Nanobody design against a Clostridiaceae phosphorylase

Target phosphorylase: MTYIKTGIGASVCTDVILALGNSNCKKIIFIGSVGALDEKISIGDIIIPTLSVCGDGVCRYLEKDLTKDCFGDKYYPDTKLNKILIKNTEKICKDNNVSYHIVPNFSVDTIFAQFAHLDYIMKLGCKSIEMETAAAFKACSICNIPIAAIFNVSDNSIKNKSIYNGKTESELKYRKKVRNEIIPKIIYSLL

Starting nanobody, numbered sequentially: QVQLVESGGGLVQAGGSLRLSCAASRSDVDFIRMGWYRQAPGKQRELVADIFYDDIILYADSVKGRFTIARDNAKNTAYLQMNSLKPEDTAVYYCNAAADTPYGRELWGQGTQVTVSS

Modelled complex:
Amino acid sequence: MTYIKTGIGASVCTDVILALGNSNCKKIIFIGSVGALDEKISIGDIIIPTLSVCGDGVCRYLEKDLTKDCFGDKYYPDTKLNKILIKNTEKICKDNNVSYHIVPNFSVDTIFAQFAHLDYIMKLGCKSIEMETAAAFKACSICNIPIAAIFNVSDNSIKNKSIYNGKTESELKYRKKVRNEIIPKIIYSLL
Amino acid sequence: QVQLVESGGGLVQAGGSLRLSCAASRSDVDFIRMGWYRQAPGKQRELVADIFYDDIILYADSVKGRFTIARDNAKNTAYLQMNSLKPEDTAVYYCNAAADTPYGRELWGQGTQVTVSS
């Protein structure tokens, strides 16, 4: 098992994956924080994306024609790996009284500018928002490396619960348990 | 080439029902996701219903309880049952799917008009 910190954003994540395309890497599990876009999703909950919608400027570099607009395109985790991740997440979450959600995700290039566009994003059916996985899924498809993603909810724009404010002590404690204990248990179950 | 062909649209009075169908032109392609979007004139295309892995279903809040999505994998076809139709449901409805292949491509149908009169 190799652990890699990619940094923030689609550009650095994509270059890490493209570099892995020349390696013996057999599968990738993406772990990260995510914003929720639904009242039914609580701080600390687990999200497994069904897909990630491209809202970045990076995916176009993964096309033969650079001028092709990838904005709004859907990219997918590996089907077999994602089904195993979902099954293991369901079991471990049930055993530990943790909530999980299997929903469409949207990948943005900016945290602060996204708030002007939440209505647009939500109308596409997206229930979560983060910064890497549309490009990560596309890059992995090109490199023939199976990928799946698991997120921990850090904020919820529908409930006015930002990364920095609006969360209770109980929510922060729950999130810490899920991030530090439950998600690692799920990841080890895939090895 | 795989094409998605929609059918079942038309004109209906408010409170009525329609059933949309989306059939793949080839039976040898499996889809990991099939779903429906709609777009009214001058408005953003929006998700209506989505079915992923045959059992993970998502509905737009505006259609929950009125619309039902289903798949028939033997016919490689998705259905959208639309009940209790409202004038606000008037739009072009597009089938959208993702093929389950290593080079899987997103596919769109050409759209079918649904018009709900008051």

All structures and outcomes here are computed predictions, untested by experiment.

Trial 1 mutates the nanobody's phenylalanine 52 to tryptophan, tyrosine 53 to threonine, alanine 98 to phenylalanine and proline 102 to glutamate. Phe52 rests on target Thr50 and Tyr76, while Tyr53 lies against target Thr79, Lys83 and Ile86 and hydrogen-bonds to Asn82. In silico, the variant falls far below its parent, the best design so far. No reliable pose emerges to explain why.

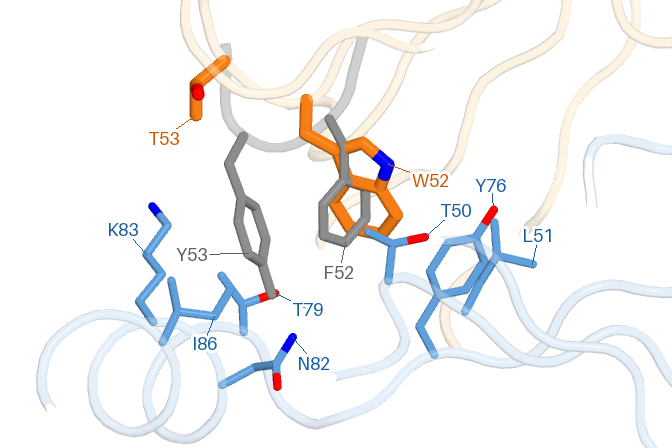
Phenylalanine 52 to tryptophan and tyrosine 53 to threonine, overlaid near target Tyr76 and Asn82 (old side chains gray, new orange, target blue). The close-ups each come from a single predicted structure, whose polar contacts are dashed; the description keeps to bonds found in a majority of the models.

Trial 2 changes isoleucine 32 to asparagine, phenylalanine 52 to leucine, tyrosine 53 to tryptophan and asparagine 96 to tyrosine. Ile32, in CDR1, touches target Tyr76 and Thr79. The variant underperforms badly and cannot be placed with confidence.

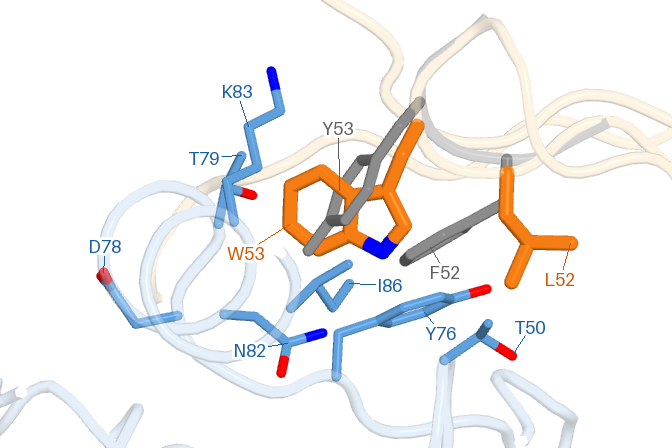
Tyrosine 53 to tryptophan and phenylalanine 52 to leucine, overlaid near target Tyr76 and Thr79.

Trial 3 takes tyrosine 53 to asparagine, isoleucine 56 to arginine and glutamate 106 to tyrosine. Ile56 meets target Ile102, and Glu106 forms a salt bridge with target Lys74. This set greatly underperforms. Its pose is uncertain, but losing nonpolar packing and a charge pair could both hurt.

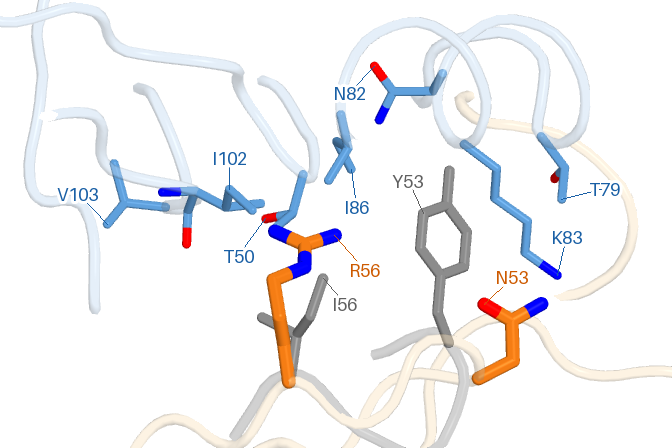
Tyrosine 53 to asparagine and isoleucine 56 to arginine, overlaid near target Asn82 and Ile102.

Trial 4 mutates phenylalanine 52 to tyrosine, tyrosine 53 to aspartate, isoleucine 56 to leucine and aspartate 100 to glutamate. Asp100 hydrogen-bonds to target Thr79. The parent far outperforms the result. Tyr52 gains a hydrogen bond to target Thr50 and Asp53 a salt bridge to target Lys83, apparently too little to replace the contacts of Tyr53 and the hydrogen bond of Asp100.

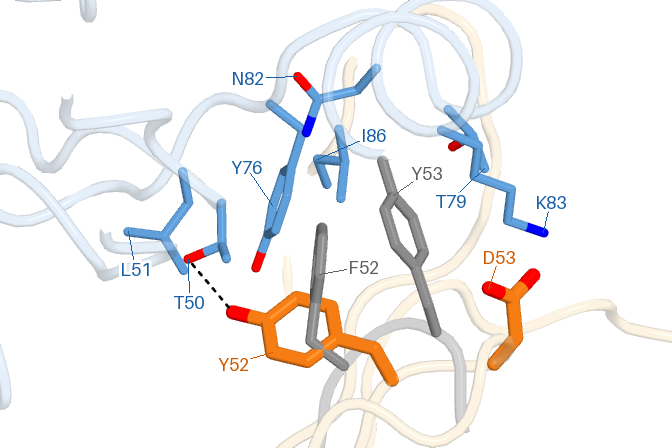
Tyrosine 53 to aspartate and phenylalanine 52 to tyrosine, beside target Lys83 and Thr50.

Trial 5 changes phenylalanine 52 to arginine, leucine 58 to glutamate, alanine 98 to valine and aspartate 100 to tyrosine. Leu58 sits on target Pro104, and Ala98 on target Tyr76. The variant underperforms heavily and has no dependable pose, perhaps because charges land on nonpolar contacts.

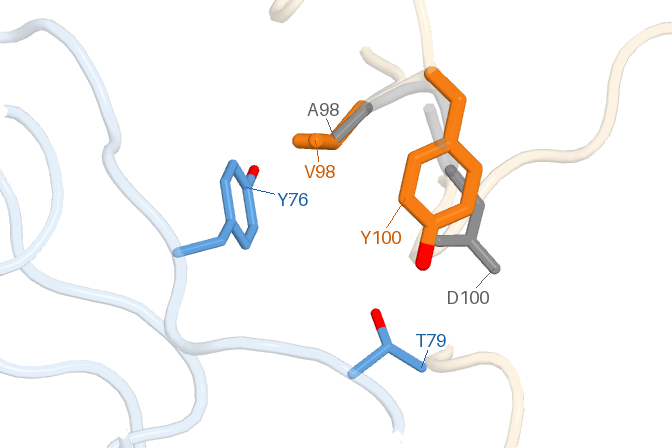
Aspartate 100 to tyrosine and alanine 98 to valine, overlaid near target Thr79 and Tyr76.

Trial 6 takes phenylalanine 52 to isoleucine, tyrosine 53 to leucine and aspartate 100 to serine, at contacts with target Tyr76 and Thr79. It underperforms by a wide margin. Placement is unclear, though aliphatic side chains may be poor substitutes for the CDR2 rings.

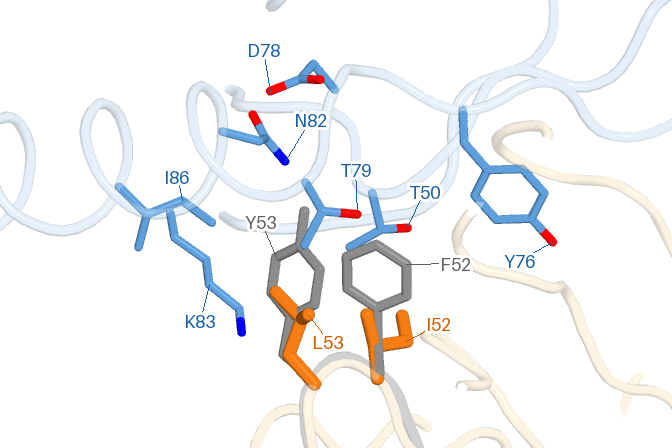
Tyrosine 53 to leucine and phenylalanine 52 to isoleucine, overlaid near target Tyr76 and Thr79.

Trial 7 mutates isoleucine 32 to tyrosine, leucine 58 to glycine and glutamate 106 to glutamine, which touch target Tyr76, Pro104 and Lys74 respectively. The design greatly underperforms and finds no clear pose. Removing leucine's packing and glutamate's charge plausibly contributes.

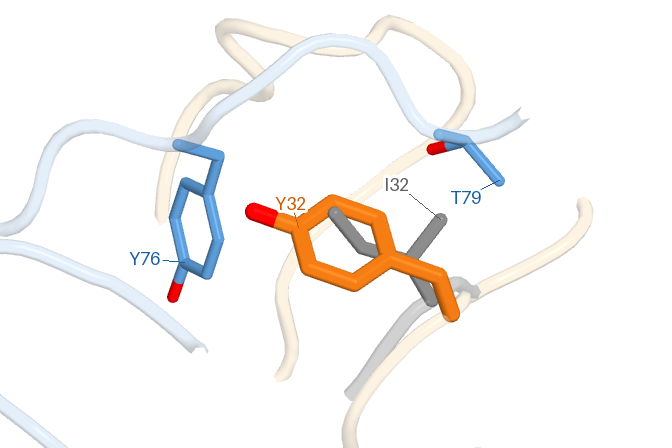
Isoleucine 32 to tyrosine, overlaid near target Tyr76 and Thr79.

Trial 8 changes isoleucine 32 to valine and, in CDR3, proline 102 to arginine, tyrosine 103 to phenylalanine and glycine 104 to lysine. Pro102 grazes target Ser141, while Tyr103 and Gly104 make no steady contact. The variant outperforms the parent in silico and replaces it. Arg102 hydrogen-bonds to the backbone of target Ser141 and Ile142, Phe103 leans on both residues, and Lys104 reaches target Tyr76. The wider CDR3 footprint probably helps, with arginine well suited to donating hydrogen bonds to backbone carbonyls, but no mutation is tested alone.

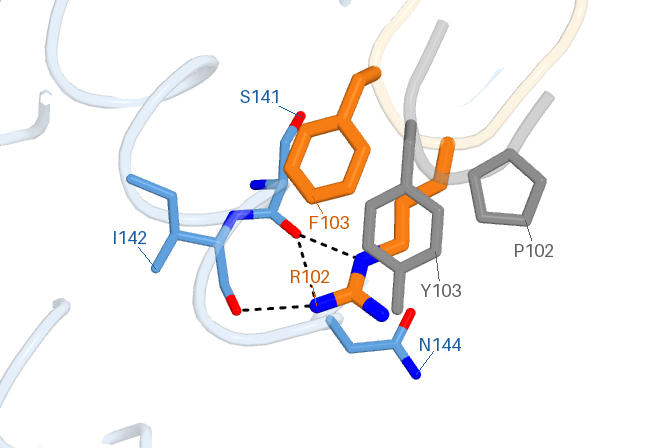
Proline 102 to arginine and tyrosine 103 to phenylalanine, beside target Ser141, Ile142 and Asn144.

Trial 9 takes arginine 33 to asparagine, phenylalanine 52 to isoleucine, asparagine 96 to threonine and phenylalanine 103 to methionine. Arg33 lies against target Lys74 and Tyr76, and Phe52 now meets target Thr50 and Leu51. This combination underperforms. Ile52 keeps only Thr50, Met103 hardly reaches the target and Arg102 loses some hydrogen bonding, suggesting a looser fit.

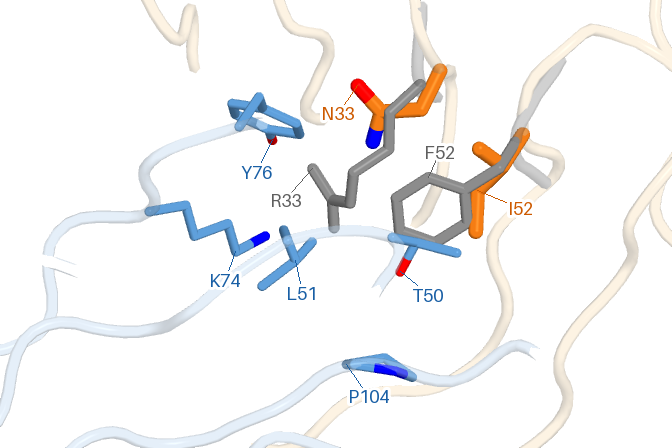
Phenylalanine 52 to isoleucine and arginine 33 to asparagine, beside target Thr50 and Lys74.

Trial 10 mutates phenylalanine 52 to isoleucine, tyrosine 53 to leucine, aspartate 100 to serine and lysine 104 to asparagine, whose target partners include Thr50, Thr79 and Tyr76. The parent far outperforms it. No trustworthy pose results, so the remodelled CDR3 seems unable to compensate.

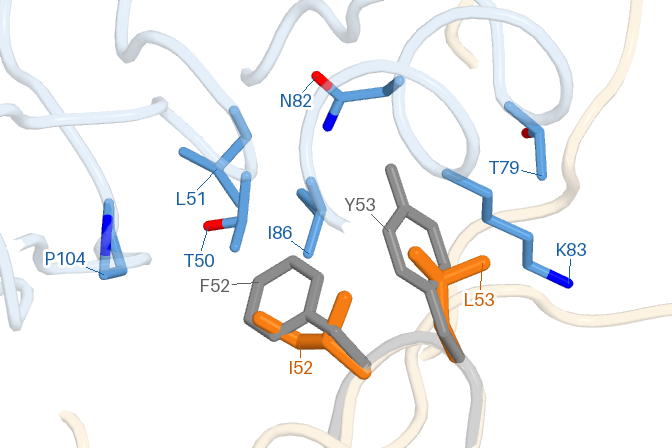
Tyrosine 53 to leucine and phenylalanine 52 to isoleucine, overlaid near target Thr79 and Thr50.

Trial 11 changes phenylalanine 52 to isoleucine, leucine 58 to phenylalanine and lysine 104 to asparagine, at contacts with target Leu51, Pro104 and Tyr76. It underperforms sharply. Phe58 spreads across target Ile102, Val103 and Pro104, but Ile52 misses Leu51 and Arg102 loses its bonds to the target backbone, which may outweigh the added packing.

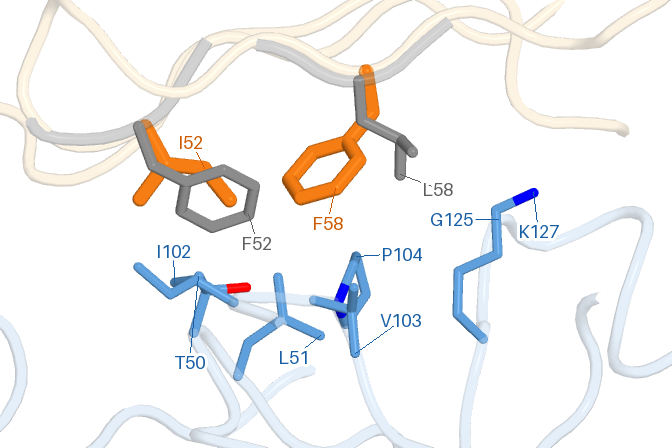
Leucine 58 to phenylalanine and phenylalanine 52 to isoleucine, beside target Pro104 and Thr50.

Trial 12 takes arginine 33 to lysine, isoleucine 56 to tyrosine, leucine 58 to histidine and lysine 104 to leucine. The original residues touch target Lys74, Ile102, Pro104 and Tyr76. The variant underperforms severely, and its uncertain pose leaves the cause open.

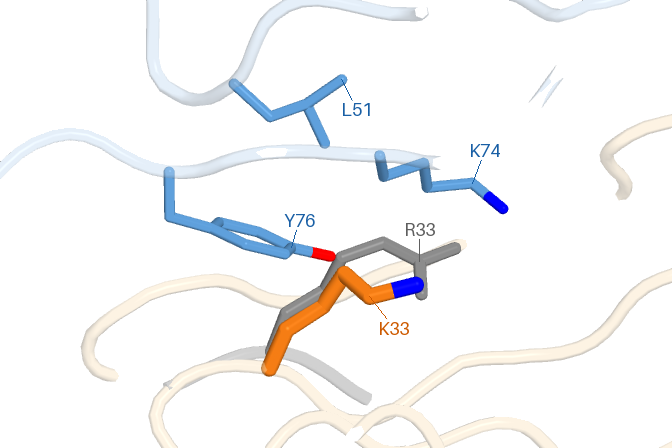
Arginine 33 to lysine, beside target Lys74 and Tyr76.

Trial 13 mutates phenylalanine 52 to lysine, leucine 58 to lysine and aspartate 100 to serine, which meet target Leu51, Pro104 and Thr79. The parent outperforms it by far. There is no settled pose, possibly because charged groups are costly to bury at these packing sites.

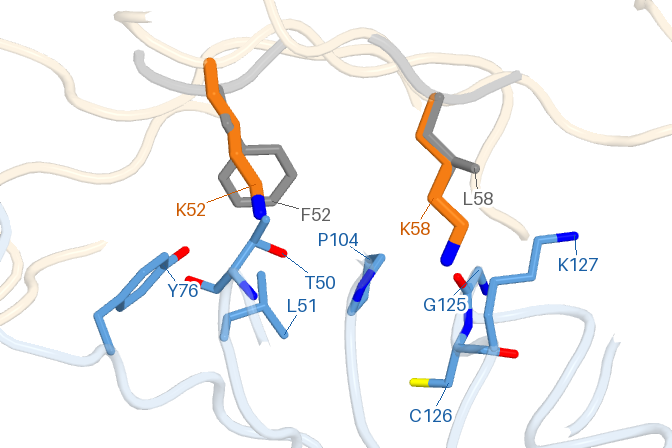
Phenylalanine 52 and leucine 58 to lysine, overlaid near target Leu51 and Pro104.

Trial 14 changes arginine 33 to asparagine, alanine 99 to arginine and arginine 105 to glutamate. Only Arg33 has steady contacts, including one with the like-charged target Lys74. The design outperforms in silico and becomes the parent. Asn33 just brushes target Tyr76, and Arg99 and Glu105 make no lasting contact. Elsewhere, Asn96 hydrogen-bonds to target Lys74, Asp61 pairs with target Lys127 and Phe52 regains target Tyr76. Relief of charge repulsion is plausible, but Asn33 also appears in trial 9, so it does not guarantee a gain.

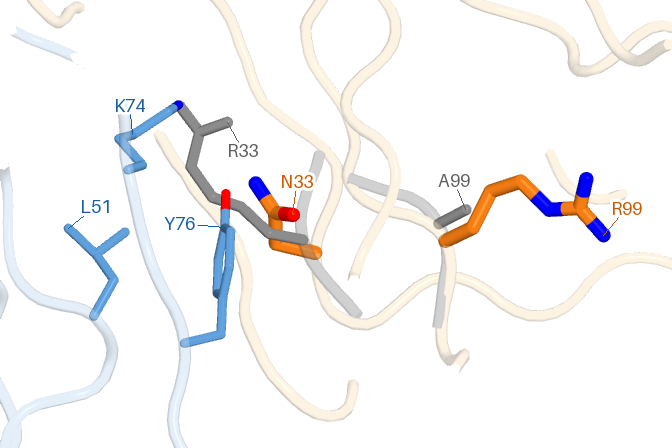
Arginine 33 to asparagine and alanine 99 to arginine, with target Lys74 and Tyr76.

Trial 15 takes tyrosine 53 to tryptophan, isoleucine 56 to lysine, asparagine 96 to tryptophan and glutamate 106 to aspartate. Asn96 and Glu106 both hold target Lys74. The variant greatly underperforms and lacks a reliable pose. The tryptophans may be too bulky.

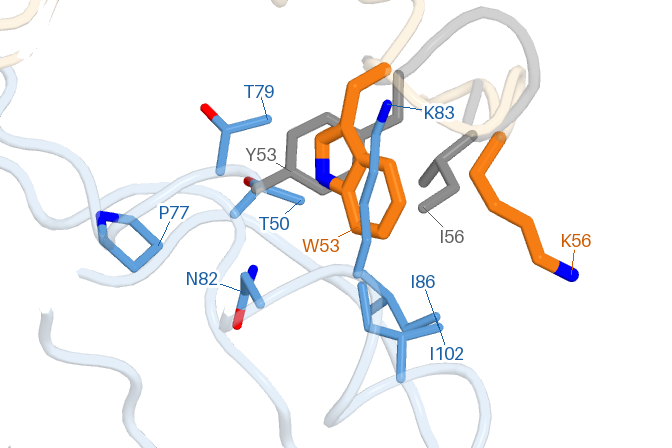
Tyrosine 53 to tryptophan and isoleucine 56 to lysine, overlaid near target Asn82 and Ile102.

Trial 16 mutates phenylalanine 52 to isoleucine, leucine 58 to phenylalanine and asparagine 96 to aspartate. Phe52 spans target Thr50, Leu51 and Tyr76, and Leu58 covers target Pro104 and Gly125. The result underperforms heavily. Asp96 forms a salt bridge with target Lys74, but Phe58 trades Gly125 for Val103 and Ile52 retains only Thr50. Shape seems to matter more than the extra charge pair.

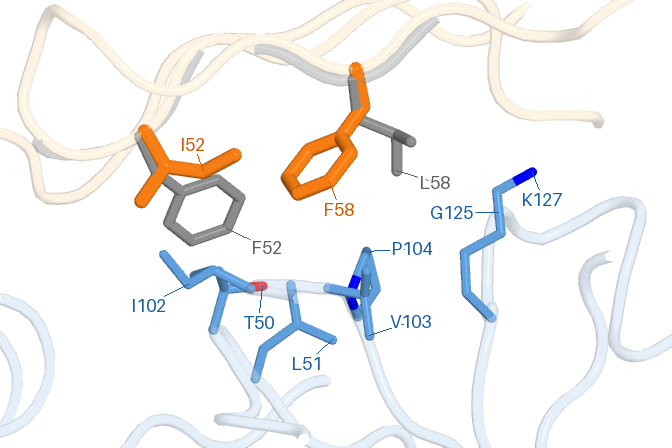
Leucine 58 to phenylalanine and phenylalanine 52 to isoleucine, beside target Val103 and Leu51.

Trial 17 changes phenylalanine 52 to tyrosine, tyrosine 53 to phenylalanine, lysine 104 to tyrosine and glutamate 106 to arginine. Their target partners include Tyr76, Asn82 and Lys74. The parent far outperforms this variant. Its pose is doubtful, but Phe53 lacks a hydrogen-bonding hydroxyl and Arg106 could repel target Lys74.

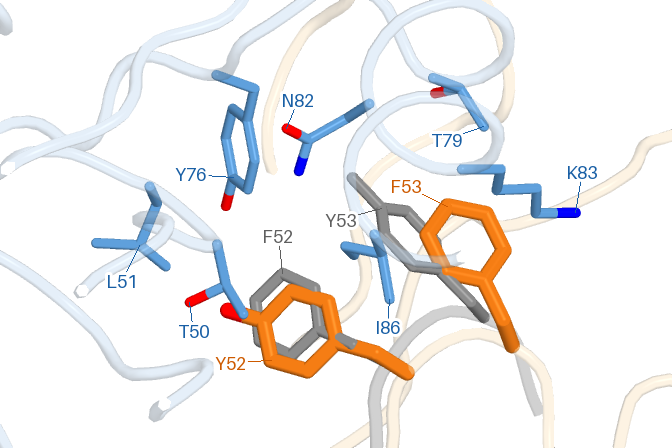
Tyrosine 53 to phenylalanine and phenylalanine 52 to tyrosine, overlaid near target Asn82 and Tyr76.

Trial 18 takes isoleucine 56 to tyrosine, asparagine 96 to tryptophan and alanine 98 to tryptophan, at contacts with target Ile102, Lys74 and Tyr76. It underperforms badly, with no convincing placement. Every replacement is larger, so crowding is a possible cause.

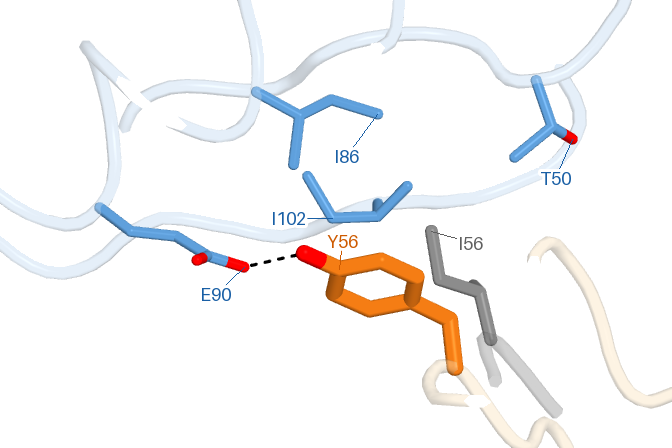
Isoleucine 56 to tyrosine, overlaid near target Ile86 and Ile102.

The best design, which far outperforms the start in silico, carries the mutations of trials 8 and 14: QVQLVESGGGLVQAGGSLRLSCAASRSDVDFVNMGWYRQAPGKQRELVADIFYDDIILYADSVKGRFTIARDNAKNTAYLQMNSLKPEDTAVYYCNAARDTRFKEELWGQGTQVTVSS

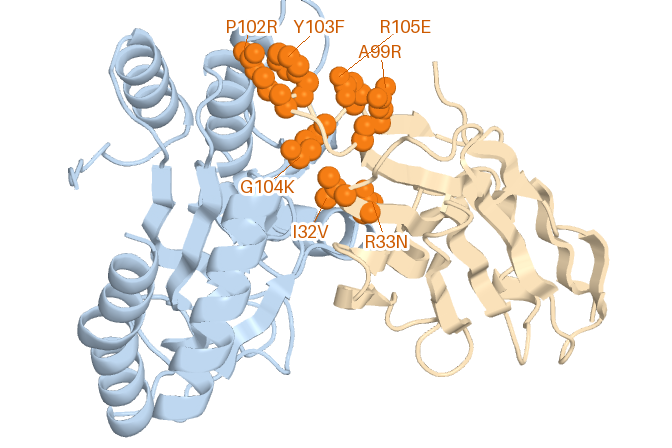
The final complex, with the target pale blue, the nanobody pale orange and mutated side chains as orange spheres.

The predictions favor keeping CDR2 intact, though mutations always come in groups and individual roles are inferred. Phe52 supplies a ring against target Thr50, Leu51 and Tyr76, and Tyr53 a ring and hydroxyl against the target helix around Asn82. Aliphatic Ile56 and Leu58 cover target Ile102 and Pro104. Target Lys74 is best met by polar or acidic partners, here Tyr37, Asn96 and Glu106, perhaps with a neutral residue at binder position 33.

In CDR3, the predictions favor a small Ala98, Asp100 bonded to target Thr79, Arg102 and Phe103 reaching target Ser141, and Lys104 along target Tyr76. Framework Gln44, Leu47 and Asp61 add polar contacts with target Tyr120, Lys123 and Lys127. Combinations that put charges on the CDR2 packing positions, swap its rings, add bulk at binder positions 96 or 98, or replace Glu106 are expected to weaken binding.